# A minibinder against an Enterococcus DsbA family protein

The binder covered a surface of helices and loops on a DsbA family protein from Enterococcus, where exposed aromatic and proline rings lay among polar and charged side chains. All structures and outcomes described here were computed, and none was measured in an experiment.

Target sequence: MDISTINALPAKTMNGLVIGEDSAPIKMYEFMNVRCPFCKQWFEEYYDLLTEYVNEGKVQRIIKLFDKEKESLLPGNVMHEHINYELPLKGLMDIRQIYATQNDWGKLSLDGVRQFAEDNLELSKMDNTTIAQQVIAEAEASNIKFVPTVIVNDHIFDENISREELLDILNEK

Starting 67-residue binder: GVTIDEFLAAVTDEFGLTDAGIELIKQVPEEDRRAVQNELKEMDDVDELRAYLRELIEKYGLEPTLQ

Predicted structure:
Amino acid sequence: MDISTINALPAKTMNGLVIGEDSAPIKMYEFMNVRCPFCKQWFEEYYDLLTEYVNEGKVQRIIKLFDKEKESLLPGNVMHEHINYELPLKGLMDIRQIYATQNDWGKLSLDGVRQFAEDNLELSKMDNTTIAQQVIAEAEASNIKFVPTVIVNDHIFDENISREELLDILNEK
Amino acid sequence: GVTIDEFLAAVTDEFGLTDAGIELIKQVPEEDRRAVQNELKEMDDVDELRAYLRELIEKYGLEPTLQ
Repeated sequence: MDISTINALPAKTMNGLVIGEDSAPIKMYEFMNVRCPFCKQWFEEYYDLLTEYVNEGKVQRIIKLFDKEKESLLPGNVMHEHINYELPLKGLMDIRQIYATQNDWGKLSLDGVRQFAEDNLELSKMDNTTIAQQVIAEAEASNIKFVPTVIVNDHIFDENISREELLDILNEK
Repeated sequence: GVTIDEFLAAVTDEFGLTDAGIELIKQVPEEDRRAVQNELKEMDDVDELRAYLRELIEKYGLEPTLQ
């Protein structure tokens, strides 16, 4: 990812699944698609660390589920229709379960993915059209092309970040 | 040992990169890893993906972890 071409300002919105307190000094904007294996890597590797920072009131996560036109990611777009943005903690746990079962649903037809979401994961389809369109518009305006893309303050990074680098960013003043 | 075709079959599937494939990419030198990951993120075709991974294995001497 060529970070030098990204303009983070249009991406710094509350349009997403908002986890943690509004008063948290650190806002983390996370563009991801739940069918992407690199997004799964990012999410699972740092779930416990970020949960700790959220629970301590230090970080607020804004998870931006980015519907992509790449054929291999279309199943993720279907899953994104099943996130309830009105229940953020449930939404986070549902994303966790979606990633944990990615190998089970990620190769299914789009109708198969919908059935998996509703029957196996017991999720309900939501009308997420507006927020999905907002996330796409923000990514376009920011020149964000790849997932995951994570923004914290002036730092823009992806799943390649080391734990030490992430901790340095999270402990900046 | 393991042929390159066997290696490629283990690090990819019809889904794309397997977990073993994700671990393989971590062996790419840090300065080149982001560019490699961006190329992988552009690919939709498993045959194209395998061809690219073959080039990477040869270029960087990447090692299979198939056991």

The binder met this surface mainly through its second and third helices. Each candidate carried several replacements in the binder and was compared with the parent sequence, the best design up to that point.

(1) With Leu17Ile, Lys26Arg, Gln37Met and Glu42Ser, computed binding went down. In helix 2, Leu17 had touched target Phe38 and Lys26 had paired with target Glu45. In helix 3, Gln37 had hydrogen-bonded to target Glu159 and Glu42 had rested against target Phe146. Methionine cannot reproduce the amide's hydrogen bond, a possible cost, but the candidate could not be placed reliably on the target.

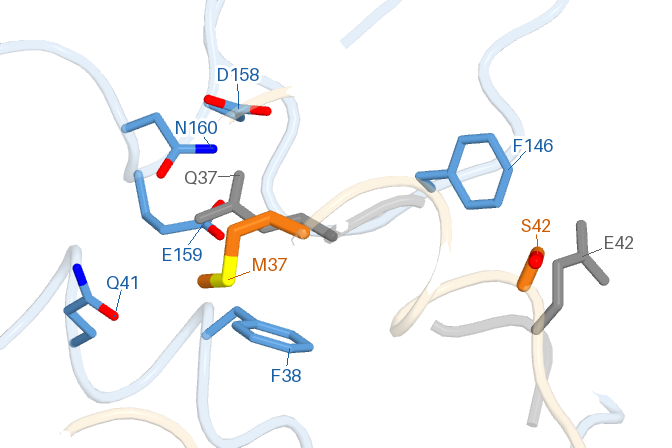
Gln37Met and Glu42Ser near target Phe38, Phe146 and Glu159, with old side chains in gray, new ones in orange and target residues in blue. Each close-up shows one of several predicted models, with close polar atoms joined by dashes; the text counts only contacts that most of the models share.

(2) Thr12Glu, Asp19Thr, Asn38Leu and Lys41Arg together increased predicted affinity, and the binder shifted. In helix 3, Arg41 kept lysine's contacts with target Phe38, Glu159 and the Val147 backbone, while giving up target Lys70 and Phe146. Its broad guanidinium group may have suited the neighboring carboxylate and backbone oxygen. Leu38 grazed target Asn160, whereas Asn38 had met target Phe146. Thr19 in helix 2 brushed target Pro37 and Asn103, and loop position 12 still had no lasting contact. Binder Phe15 and Thr18 gained contact with target Pro37, while Leu17 and Lys26 lost their partners. This became the parent sequence.

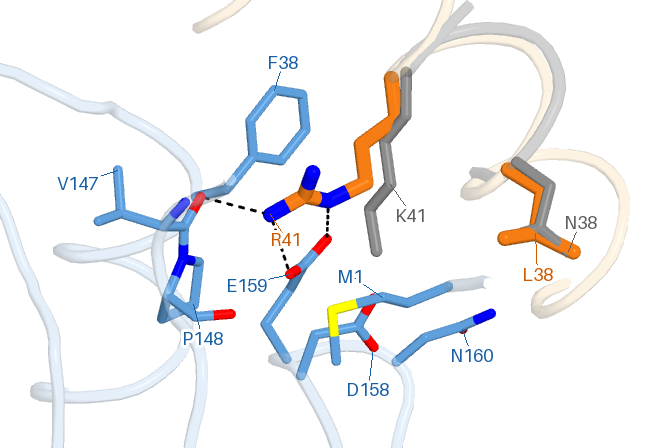
Lys41Arg and Asn38Leu near target Phe38, Val147, Glu159 and Asn160, with the old binder laid onto the new pose.

(3) The predicted effect of Asp13Ile, Glu14Leu, Gln37Arg and Arg41Phe was strongly negative, and no dependable pose emerged. Asp13, in a loop, had formed a salt bridge with target Lys107, as Arg41 had with target Glu159; hydrophobic side chains could supply neither. Gln37 had hydrogen-bonded to target Gln41 and Glu159, while Glu14 had only skimmed target Ser72.

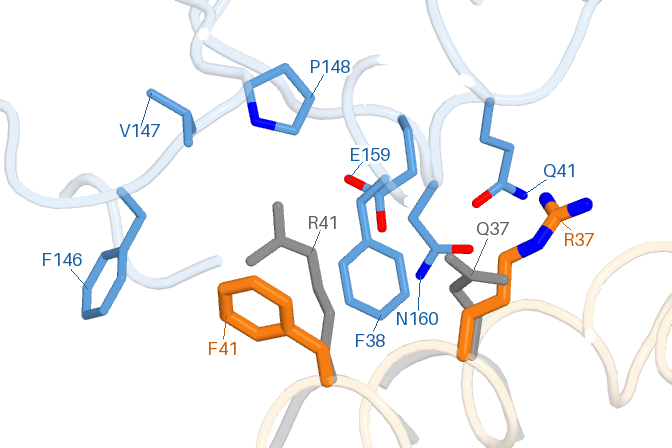
Arg41Phe and Gln37Arg, laid onto the parent's pose, near target Phe38, Gln41, Val147 and Glu159.

(4) Asp13Glu with Gln37His made the modelled interaction much weaker, leaving the binder's position uncertain. Glutamate retained the charge facing target Lys107 but added length. Histidine remained polar, yet its rigid ring may have been unable to span target Gln41 and Glu159 as glutamine had.

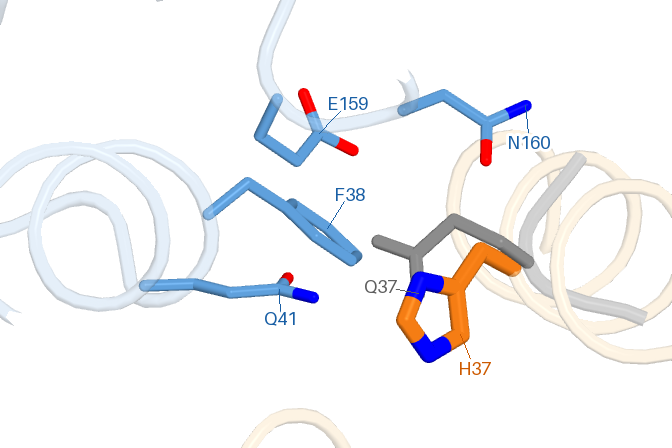
Gln37His, laid onto the parent's pose, near target Phe38, Gln41, Glu159 and Asn160.

(5) Phe15Tyr and Arg41Met were expected to hurt greatly. Phe15, in helix 2, had nestled among target Arg35, Pro37, Gln102, Asn103, Gly106 and Lys107, where an added hydroxyl might not have fitted. Methionine preserved a long side chain at position 41 but lacked the charge and hydrogen-bond donors. The model found no convincing arrangement.

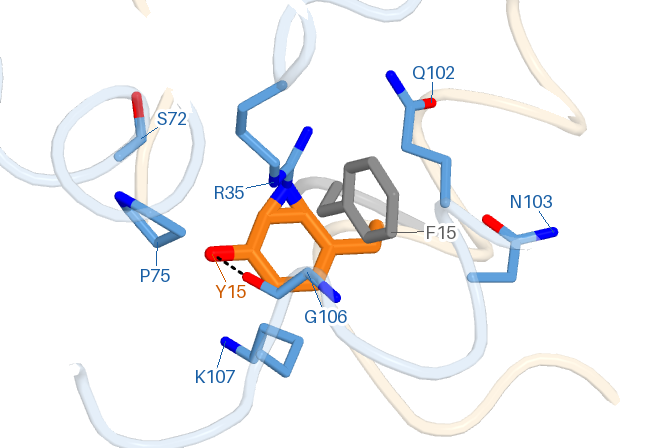
Phe15Tyr near target Arg35, Gln102, Asn103, Gly106 and Lys107.

(6) Computed binding went down sharply with Phe15Asp, Arg34His, Leu40Ser and Arg41Tyr, and the complex was poorly defined. The candidate removed the Phe15 ring, the nonpolar contact of Leu40 in helix 3 with target Phe38, and the Arg41 salt bridge. Arg34, in the same helix, had engaged target Asn160 and Glu165. With so much altered, no single replacement could be blamed.

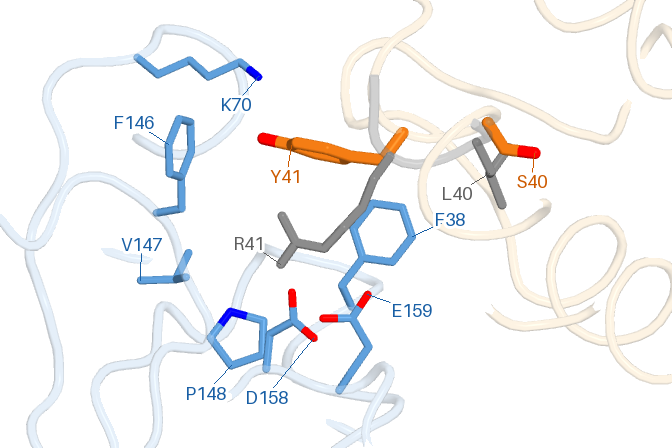
Arg41Tyr and Leu40Ser, laid onto the parent's pose, near target Phe38, Val147 and Glu159.

(7) Gly16Asp with Arg34His produced a large increase in predicted affinity. Gly16, in helix 2, had made no lasting contact, whereas aspartate joined binder Asp13 in pairing with target Lys107. His34 gave up arginine's salt bridge to target Glu165 but added hydrogen bonds to the backbone and side chain of target Asn160. Binder Phe15 lost touch with target Gly106. Either replacement could have supplied the gain, which also suggested that His34 had not been the main problem in candidate 6. This became the parent sequence.

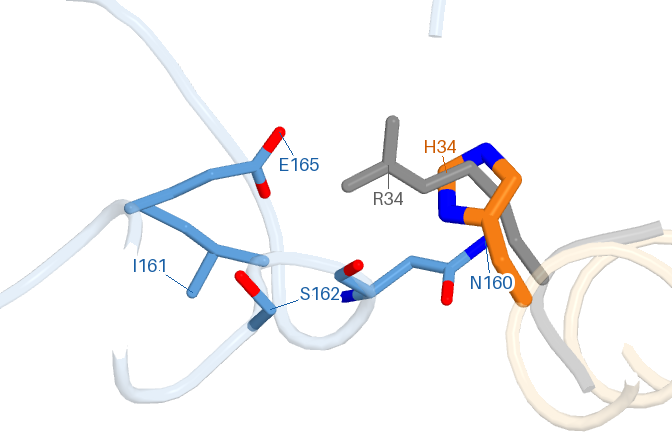
Arg34His near target Asn160, Ile161, Ser162 and Glu165.

(8) For Asp13Ile, His34Asn and Leu40Phe, the predicted effect was heavily negative. Isoleucine removed a charge partner of target Lys107, asparagine may not have matched histidine's reach to target Asn160, and phenylalanine may have crowded target Phe38. Without a trustworthy pose, these remained inferences.

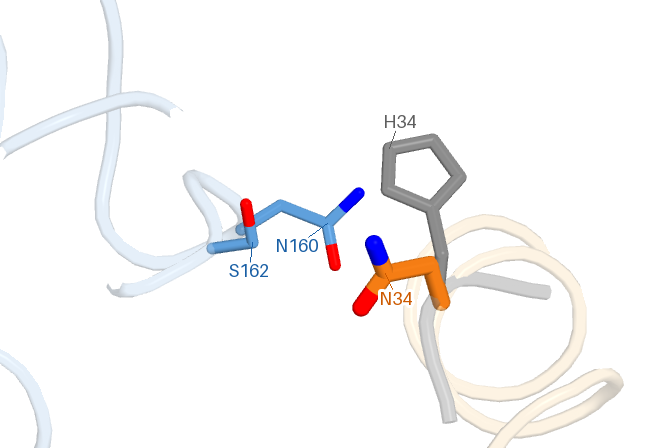
His34Asn near target Asn160 and Ser162.

(9) The modelled interaction became far weaker with Asp13Glu, Phe15Tyr, Ile22His and Leu38Glu, and the binder had no settled position. The first two replacements again altered the residues beside target Lys107. Ile22, in helix 2, had covered target Pro37, Phe38 and Gln41, a patch probably less suited to polar histidine. Glu38 brought negative charge toward the acidic target loop bearing Asn160.

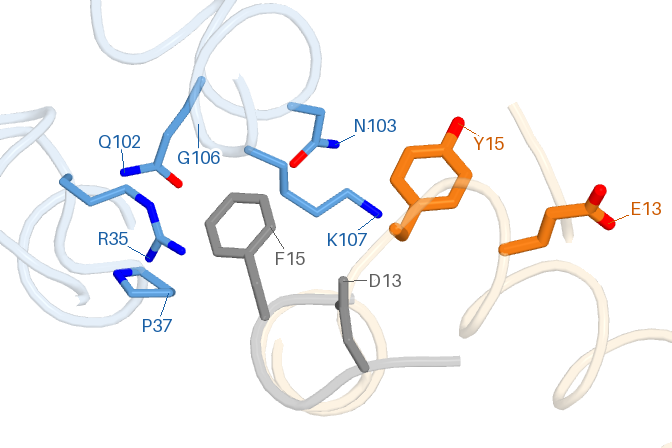
Phe15Tyr and Asp13Glu, laid onto the parent's pose, near target Arg35, Pro37, Asn103 and Lys107.

(10) His34Ala and Arg41Ile lowered predicted affinity substantially, with no reliable complex. Alanine lacked the ring that had hydrogen-bonded to target Asn160. Isoleucine could not replace Arg41, which in this parent paired with both target Asp158 and Glu159. Both replacements thus stripped polar partners from the same target loop.

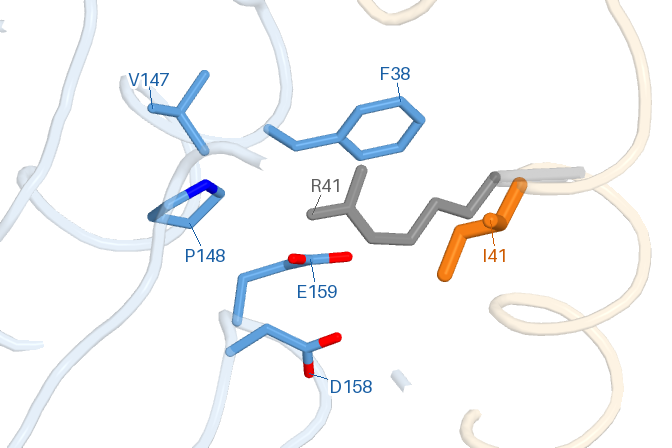
Arg41Ile, laid onto the parent's pose, near target Phe38, Val147, Asp158 and Glu159.

(11) Phe15Trp with Arg33Val was expected to hurt considerably, and the pose became doubtful. Arg33, in helix 3, had only grazed target Asn160, so suspicion fell on fitting the larger indole between target Arg35, Pro37 and Asn103. Valine, however, might also have unsettled its helix.

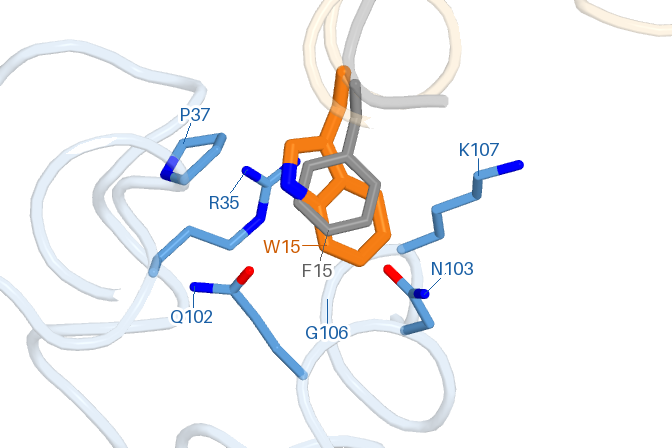
Phe15Trp near target Arg35, Pro37, Gln102, Asn103 and Lys107.

(12) With Asp13Gln, Asp16Tyr and Ile22Leu, computed binding went down steeply. Both aspartates that had paired with target Lys107 became neutral, and leucine changed the branching of the side chain over target Pro37 and Phe38. The lost charges offered a plausible explanation, although the new contacts could not be established.

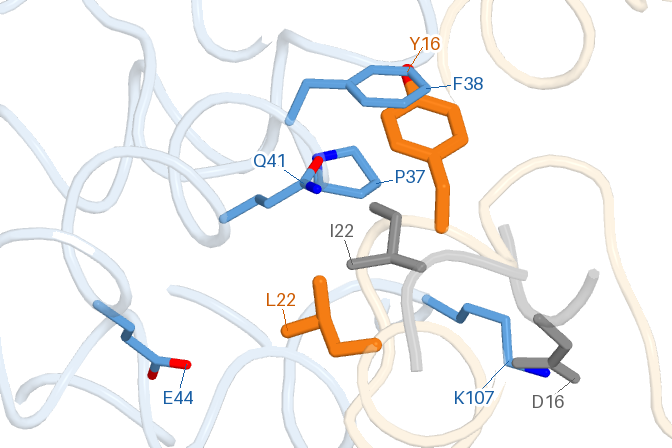
Ile22Leu and Asp16Tyr, laid onto the parent's pose, near target Pro37, Phe38, Gln41 and Lys107.

(13) Thr19Arg and Leu40Lys had a strongly negative predicted effect and yielded no credible arrangement. A long, charged side chain replaced the small threonine beside target Pro37 and Asn103, and another replaced the leucine against target Phe38. Accommodating charge at these ring surfaces may have been costly.

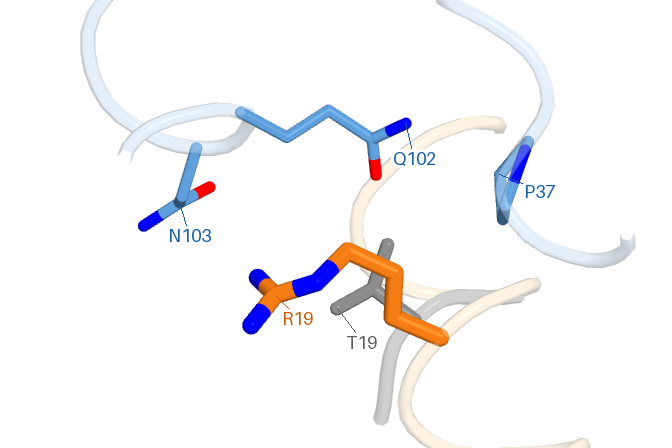
Thr19Arg near target Pro37, Gln102 and Asn103.

(14) Predicted affinity decreased greatly with Asp13Ser, Phe15His and Ile22Glu. Serine could not maintain the salt bridge to target Lys107, and the other replacements put polar groups where nonpolar side chains had flanked target Pro37. All were plausible losses, and the binder's placement was unresolved.

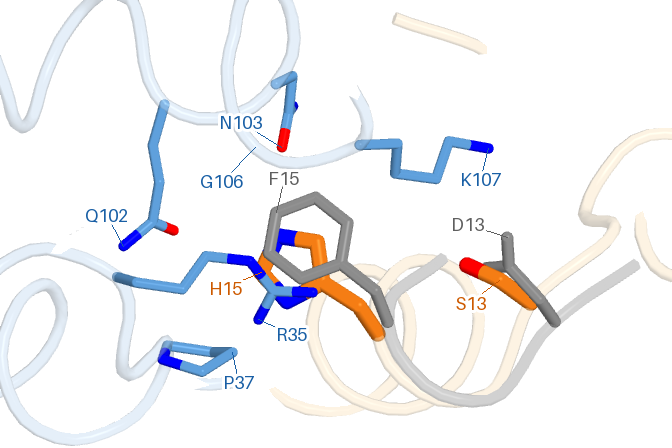
Phe15His and Asp13Ser, laid onto the parent's pose, near target Arg35, Pro37, Asn103 and Lys107.

(15) Ile22Gln with Arg41Lys left the modelled interaction much weaker and its geometry uncertain. Glutamine offered a polar tip to target Pro37 and Phe38. Lysine had reached target Val147 and Glu159 in the starting design, so it was compatible with the site, but it may have bridged target Asp158 and Glu159 less well than arginine.

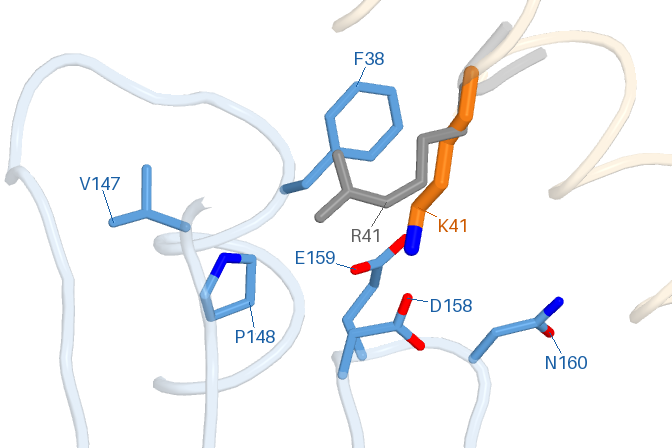
Arg41Lys, laid onto the parent's pose, near target Phe38, Val147, Asp158 and Glu159.

(16) Computed binding fell far below the parent's with Asp16Glu and Ile22Leu, and no firm pose was found. The charge facing target Lys107 and the hydrophobicity over target Pro37 and Phe38 were both conserved. Side-chain length or branching therefore seemed to matter, though Ile22Leu had again been accompanied by a change at position 16.

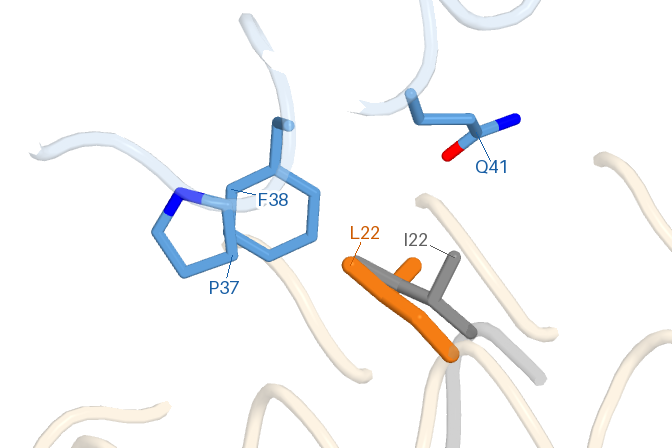
Ile22Leu near target Pro37, Phe38 and Gln41.

(17) Leu17Ala, Leu38Ser and Glu42Ala were expected to help greatly. Leu38 had only brushed target Asn160, whereas the small, polar serine hydrogen-bonded to it. Positions 17 and 42 made no lasting target contact before or after, so the contacts did not explain any contribution from them. The new hydrogen bond was a plausible source of the gain but was not tested alone. These replacements were kept.

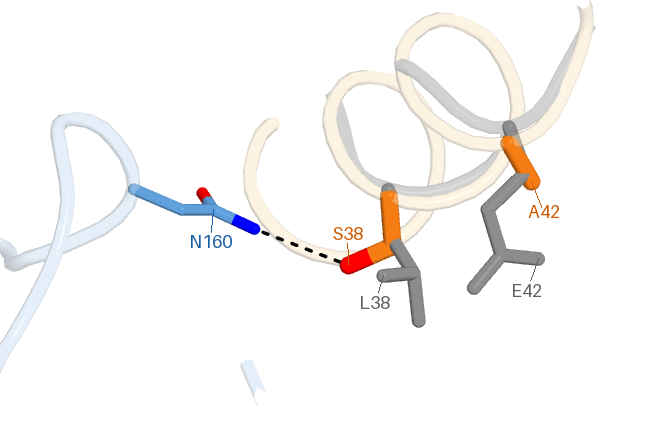
Leu38Ser and Glu42Ala, with target Asn160 drawn.

Candidate 17 was the best design overall, with a confidently modelled interface and much stronger predicted binding than the start. It carried Thr12Glu, Gly16Asp, Leu17Ala, Asp19Thr, Arg34His, Asn38Ser, Lys41Arg and Glu42Ala.

Final sequence: GVTIDEFLAAVEDEFDATTAGIELIKQVPEEDRHAVQSELRAMDDVDELRAYLRELIEKYGLEPTLQ

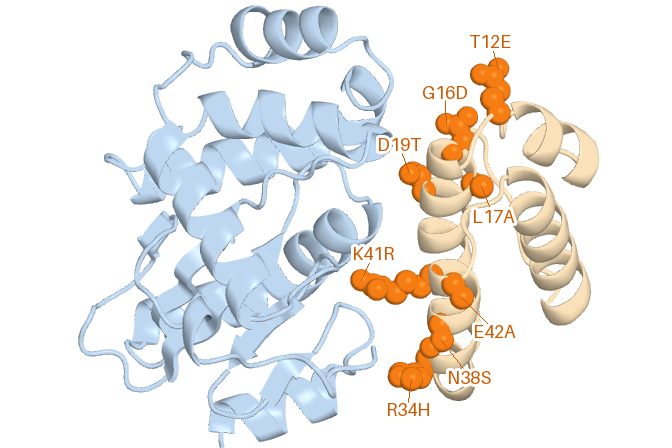
The whole final complex, with the target in pale blue, the binder in pale orange and side chains that differ from the start as orange spheres.

The predictions favored a nonpolar center with closely matched polar partners on either side. At the center, binder Phe15, Ile22 and Leu40, supported by Thr18, covered target Pro37 and Phe38. On one side, short acidic side chains at binder positions 13 and 16 paired with target Lys107. On the other, binder Arg41 engaged target Asp158, Glu159 and the Val147 backbone, binder Gln37 linked target Gln41 and Glu159, and binder His34 and Ser38 hydrogen-bonded to target Asn160.

The predictions disfavored candidates that neutralized those charges, put polar groups into the center, or enlarged Phe15 or Leu40. Even similar side chains at binder positions 13, 16 and 22 appeared only in candidates with much weaker computed binding. Since replacements always came in groups, these preferences were inferred from combinations and remained unproven for any single position.